Q: A lone tryptophan sits on a strand at the binding site of this target, a BON domain-containing protein from Paraburkholderia.

The target sequence is MTASSAKTIKAYNRKLRRDVLQALAKSHQLDSQQTISVRVSGGAVTLTGWVSSADQVDKAGAIAQSVPGVKSVNNKIGVSIPR

The starting 67-residue minibinder is SLPVEVDVLFIAPDGSIGTATVRARSDDPLEINLAMIEEFERRGFTRLAEDGREFLRVQRERRRRQQ

Structure prediction before any mutation:
């Protein structure tokens, strides 16, 4: 698998990234006014952004961890002060 | 450090869900958050952008205290 190996790895990472995004969107566990970014490298998911409470940080991390193919979650989401 | 693409989920005040792909200058969480704020500004999502700028201010202060 020579000519397509890098392309296959990139496609796999993009699929995993979108699978995590979809899991977050479909969970119904996230409140309004949340902002979460998803990045994937080598099966490691990094979450950033800002959410309304520590509970929301934990929920987002757990959802990402539940996605098939995710090896680890680096949860760097911060809590924004409620308005 | 290398530019990165991230997928962003955002939930509006009315509960509607949006997504975007943004390019940040690096994988530094501060740079990623800045790229999201800029995208919200481009889309006219003023409240989301304002929330992001306030969070960024706090994030920068925390980083400064760790130095």

How do they meet?

A: Target W50 lies against both binder helices. The binder's first strand pairs with the target backbone from Q33 to V38, laying side chains against a target helix. All structures and binding effects here come from computation, with nothing measured.

Q: What do the binder edits E5D, D7F and G52P do?

A: Predicted affinity falls sharply, and no reliable complex emerges. Phenylalanine cannot replace binder D7's salt bridge to target R17, and proline may disrupt the second helix, but the effects cannot be separated.

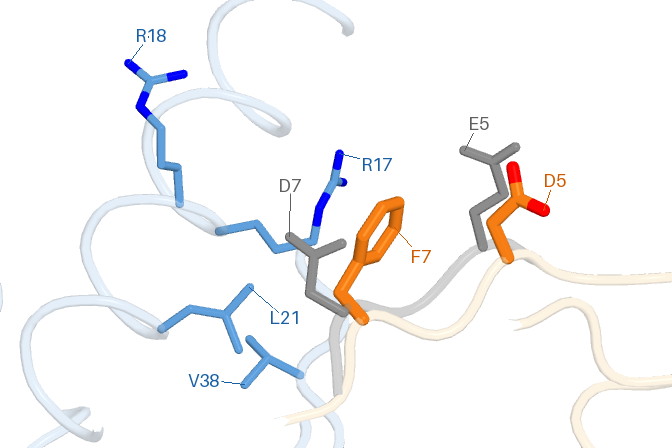
D7F and E5D beside target R17, R18, L21 and V38, with old side chains gray, new ones orange and target residues blue. These views use one predicted model apiece and draw its polar contacts as dashes; the description keeps to bonds found in a majority of the models.

Q: And E5G with I11V?

A: The prediction hardly moves, so the start remains the running best. On the first strand, glycine loses a backbone hydrogen bond to target R17, while valine keeps target S32 but loses the pairing with Q33 and Q34. The contacts don't explain this tolerance.

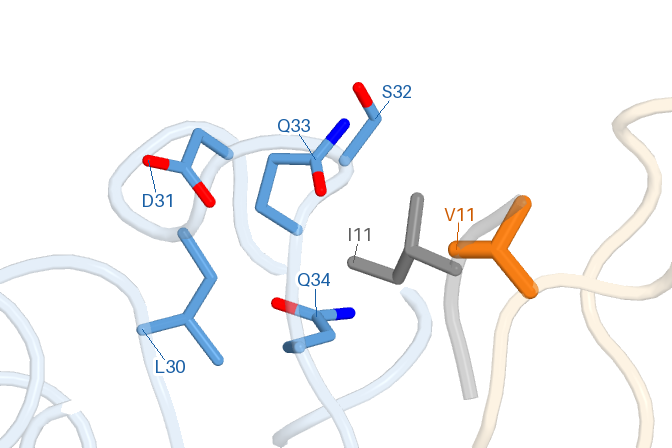
I11V beside target residues L30 to Q34.

Q: How about D7Y, I11M and F40M?

A: The calculation disfavors them. Tyrosine still touches target R17 but forms no salt bridge. Binder M11 preserves the strand pairing, whereas M40, in the first helix, gives up the ring's contacts with target T35 and W50.

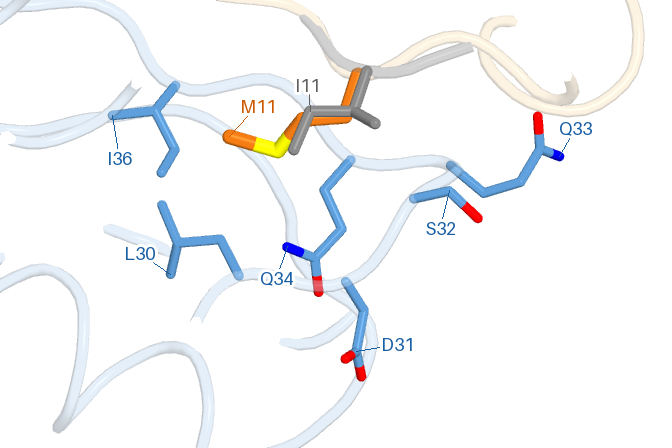
I11M beside target L30, S32, Q34 and I36.

Q: What of P13A, T19V and R47K?

A: Predicted affinity stays about level, and none is kept. The loop alanine adds a backbone hydrogen bond to target Q33, while the second-strand valine only grazes target L21. Lysine remains as peripheral as the arginine it replaces.

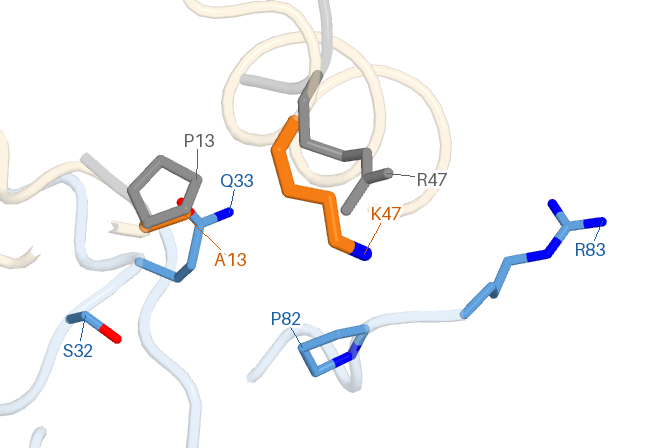
P13A and R47K near target S32, Q33, P82 and R83.

Q: What happens with V4D and Q59N?

A: Predicted affinity rises, making this mutant the running best. Binder D4 packs less against target R39 than valine does, but binder A24 and S26 gain backbone hydrogen bonds to that arginine, and binder E5 forms a salt bridge with target R17. Binder N59 makes no lasting contact here, so the benefit may be indirect.

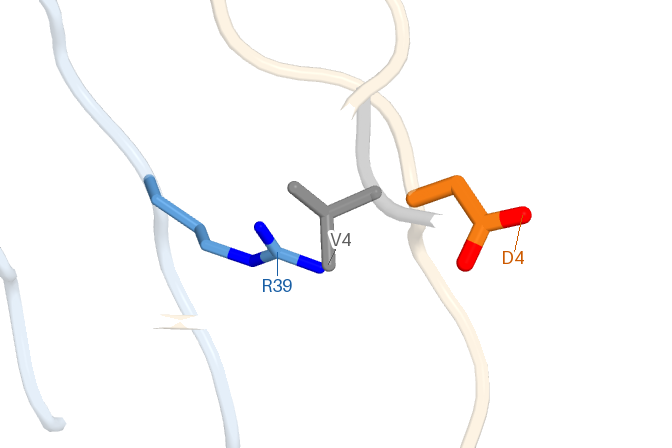
V4D beside target R39.

Q: On that background, what about P3Y, D7T, P13Y and G52Y?

A: They are strongly disfavored by the calculation, which finds no dependable binding arrangement. Threonine removes the charge facing target R17, and the tyrosines add bulk to loops and the second helix. Either could contribute.

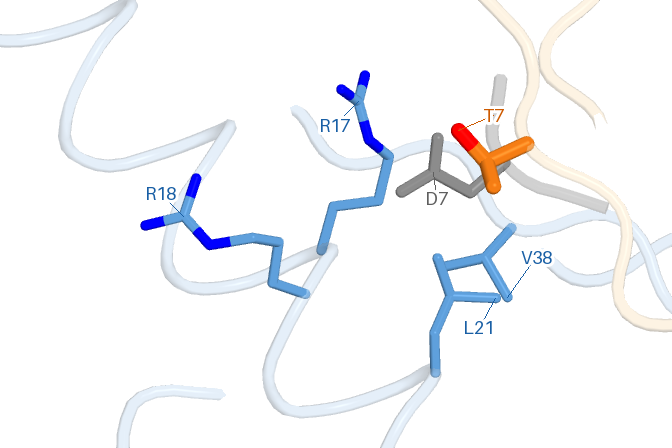
D7T beside target R17, R18, L21 and V38.

Q: And P13A, E50D, L56Y and V58I?

A: This mutant is favored by the calculation and becomes the running best. Binder A13 still touches target Q33 and adds a backbone hydrogen bond to S32, plausibly because alanine has the amide hydrogen proline lacks. The three second-helix edits make little or no contact. Elsewhere, binder L9 gains a backbone hydrogen bond to target T35, and binder D27 a salt bridge to target K76. P13A also appears in a neutral mutant, so it cannot take sole credit.

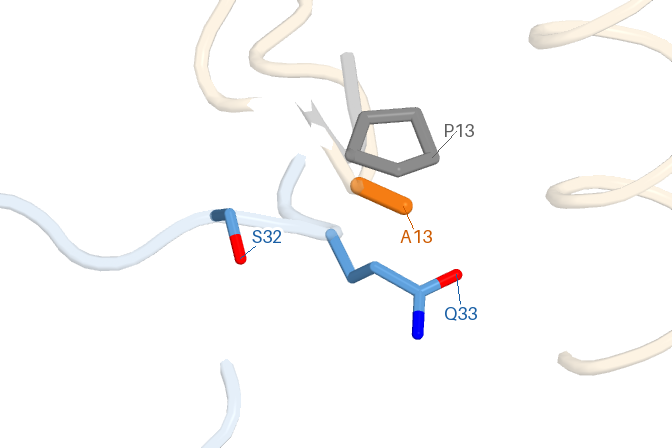
P13A beside target S32 and Q33.

Q: How do P3D, L9F, I17K and R65D fare?

A: Predicted affinity falls steeply. Phenylalanine keeps leucine's contacts with target L24 and A25 but loses the bond to T35, perhaps because its bulk displaces the strand. Lysine's new hydrogen bonds to the target backbone at A25 and S27 do not rescue the mutant, and the aspartates scarcely engage.

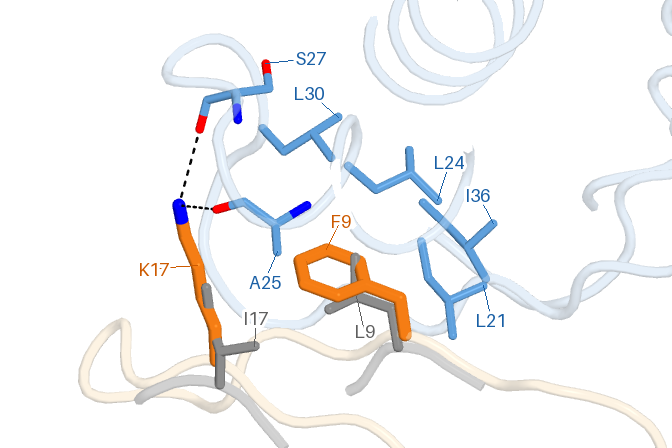
L9F and I17K near target L24, A25, S27 and I36.

Q: What about F10L with R63Q?

A: The pair lowers predicted affinity. Leucine settles closer against target T35, but glutamine loses the second helix's arginine contact with target W50. Arginine suits an aromatic face, so that loss is a plausible cause.

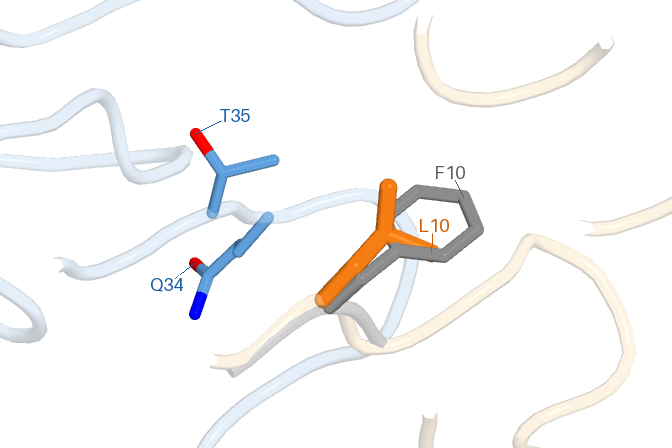
F10L beside target Q34 and T35.

Q: And L30Q with N59Q?

A: Predicted affinity falls. In the running best, both helix residues rest against target W50, and binder N59 also hydrogen-bonds to target S80. Neither glutamine holds a contact, suggesting that this surface suits a hydrophobe at binder position 30 and a shorter amide at 59.

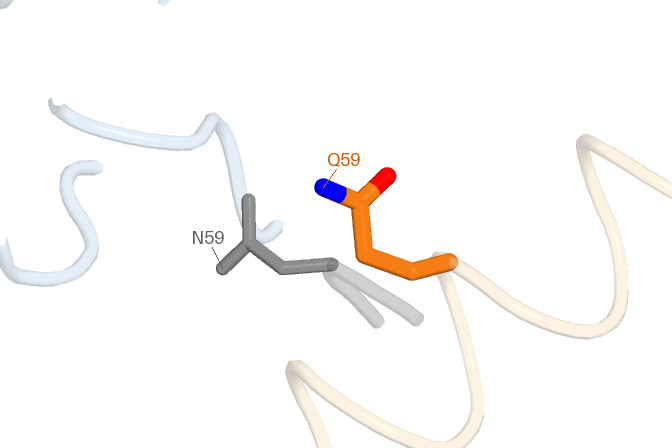
N59Q, with the old binder laid onto the new pose.

Q: What do L9Y, A24D, P29L and R62K give?

A: A large fall in predicted affinity, with the binder shifting position. Tyrosine hydrogen-bonds to target L24's backbone and aspartate pairs with target R39. However, the strand's bond to target T35 goes, binder residue 29 trades target G49 and W50 for T48, and lysine loses arginine's contacts with target S80 and I81.

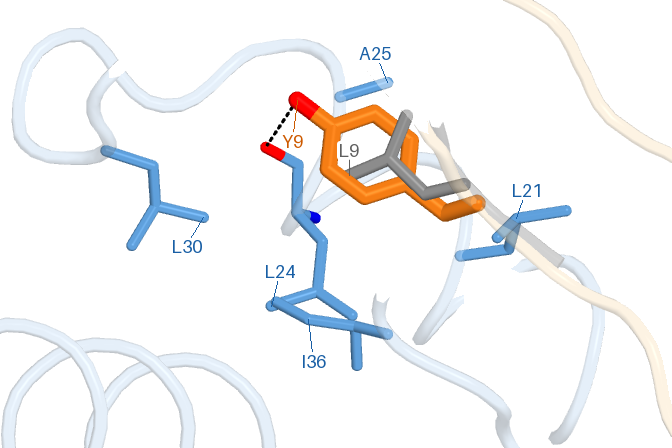
L9Y among target L21, L24, A25, L30 and I36.

Q: How about A24Y, R63M and R65Y?

A: The calculation heavily disfavors this mutant. The loop tyrosine hydrogen-bonds to target R39, but binder S26 loses its own bond there. Methionine drops the contact with target W50, binder Y65 finds no partner, and the strand's bond to target T35 disappears.

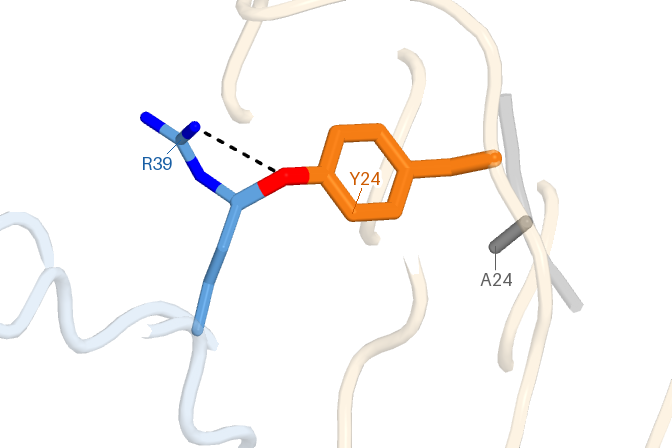
A24Y beside target R39.

Q: And V6F, L9A, F55Y and R63H?

A: Predicted affinity falls far, with no trustworthy complex to inspect. Alanine would offer less to target L24 and A25, phenylalanine might crowd target S37 and R39, and the other edits alter partners of target W50.

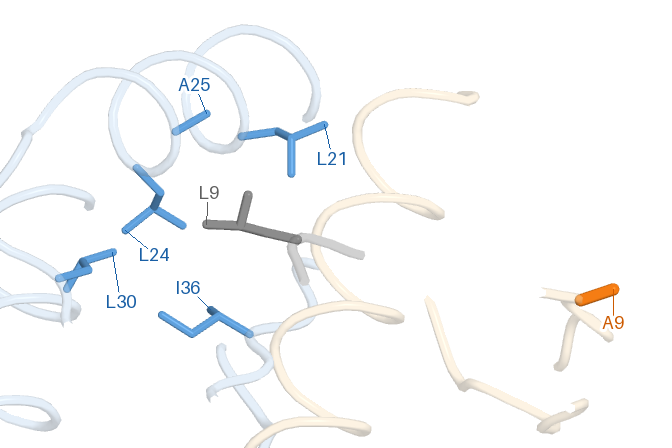
L9A laid onto the earlier design's pose, near target L21, L24, A25, L30 and I36.

Q: What comes of N59I, R62L and R65Y?

A: These second-helix edits sharply reduce predicted affinity. Tyrosine reaches target W50, but isoleucine loses that contact and the hydrogen bond to target S80, while leucine leaves target S80 and I81. This edge of the site seems to suit polar partners.

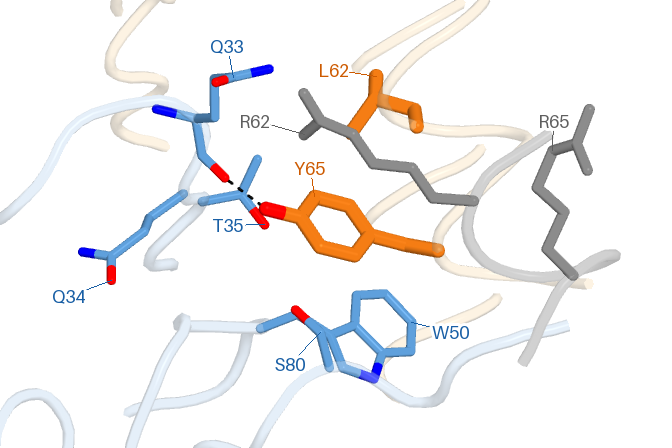
R65Y and R62L near target T35, W50 and S80, with the old binder laid onto the new pose.

Q: What about L9M, I11L and R62E?

A: They are greatly disfavored, and the calculation cannot place the binder reliably. The strand edits stay hydrophobic but change shape, while glutamate reverses the charge beside target S80. Which matters most is unresolved.

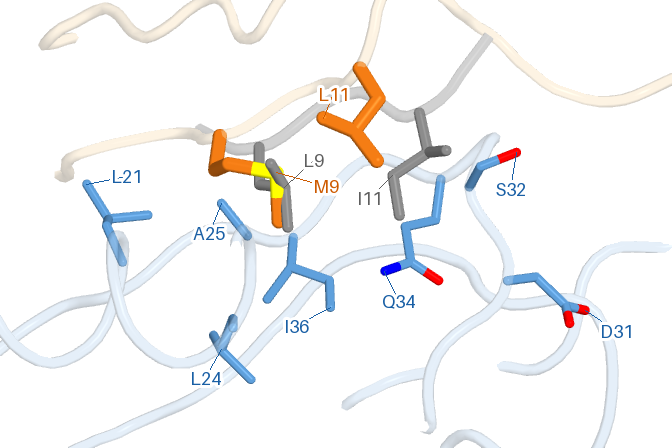
L9M and I11L near target L24, A25, S32, Q34 and I36.

Q: And E41R, R43Q and F45R?

A: Predicted affinity rises, and all three join the running best. These positions, in the first helix and the following loop, have no persistent target contact before or after, so the contacts don't explain the gain.

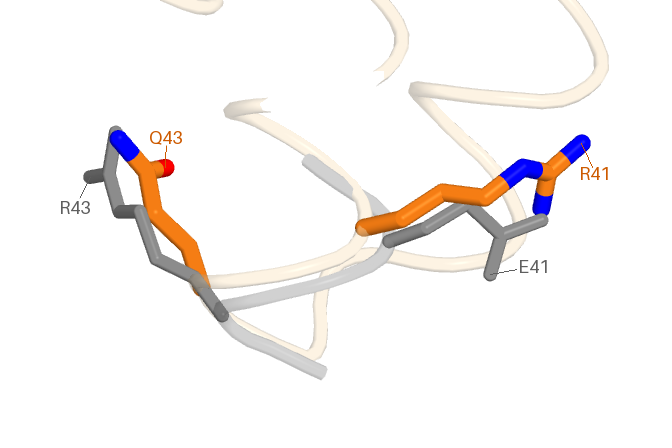
E41R and R43Q, with no target residue close enough to draw.

Q: How do L2D, A12T, A13P and F55Y turn out?

A: Predicted affinity falls a long way. Binder D2 only brushes target R17. Threonine pairs with target Q33's backbone, but proline removes the bond to target S32. Tyrosine stays on target W50 and hydrogen-bonds to the backbone of G78 while leaving Q33 to T35, possibly depriving the paired strands of support.

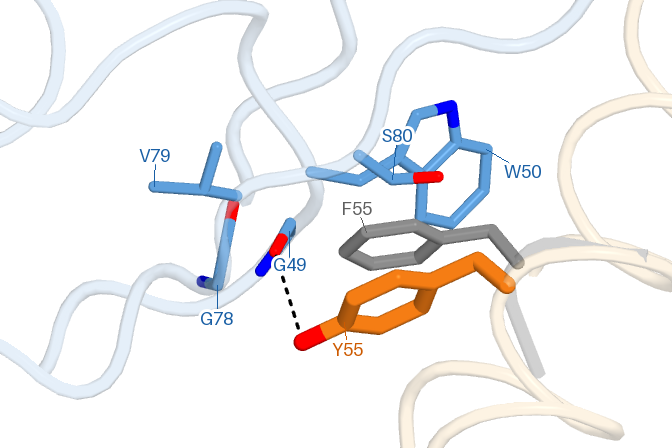
F55Y near target W50, G78 and S80, with the old binder laid onto the new pose.

Q: Which design is best overall?

A: The one carrying V4D, P13A, E41R, R43Q, F45R, E50D, L56Y, V58I and Q59N. Its predicted affinity is far above the start's, and its interface is modelled with confidence.

Its sequence is SLPDEVDVLFIAADGSIGTATVRARSDDPLEINLAMIEEFRRQGRTRLADDGREFYRINRERRRRQQ

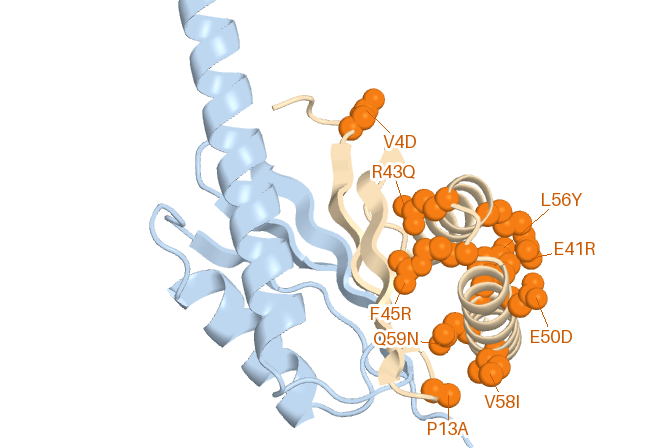
The final complex, with the target pale blue, the binder pale orange and side chains that differ from the start as orange spheres.

Q: What does this target want from a binder?

A: The predictions favor a strand paired with target Q33, Q34, I36 and V38. On it, binder position 7 carries an acid for target R17, position 9 a leucine for target L24 and A25, and position 11 a beta-branched hydrophobe. Small loop residues at binder positions 13 and 24 offer backbone bonds to target S32 and R39, while binder D27 pairs with target R39 and K76.

Around target W50, they favor the binder's nonpolar P29, L30 and F55 and the short amide N59, with arginines kept at 62 and 63. They disfavor mutants that remove binder D7's charge, reshape L9 or strip partners from target W50 and S80, even when new hydrogen bonds appear. Because every mutant combines edits, each single-position preference remains an inference.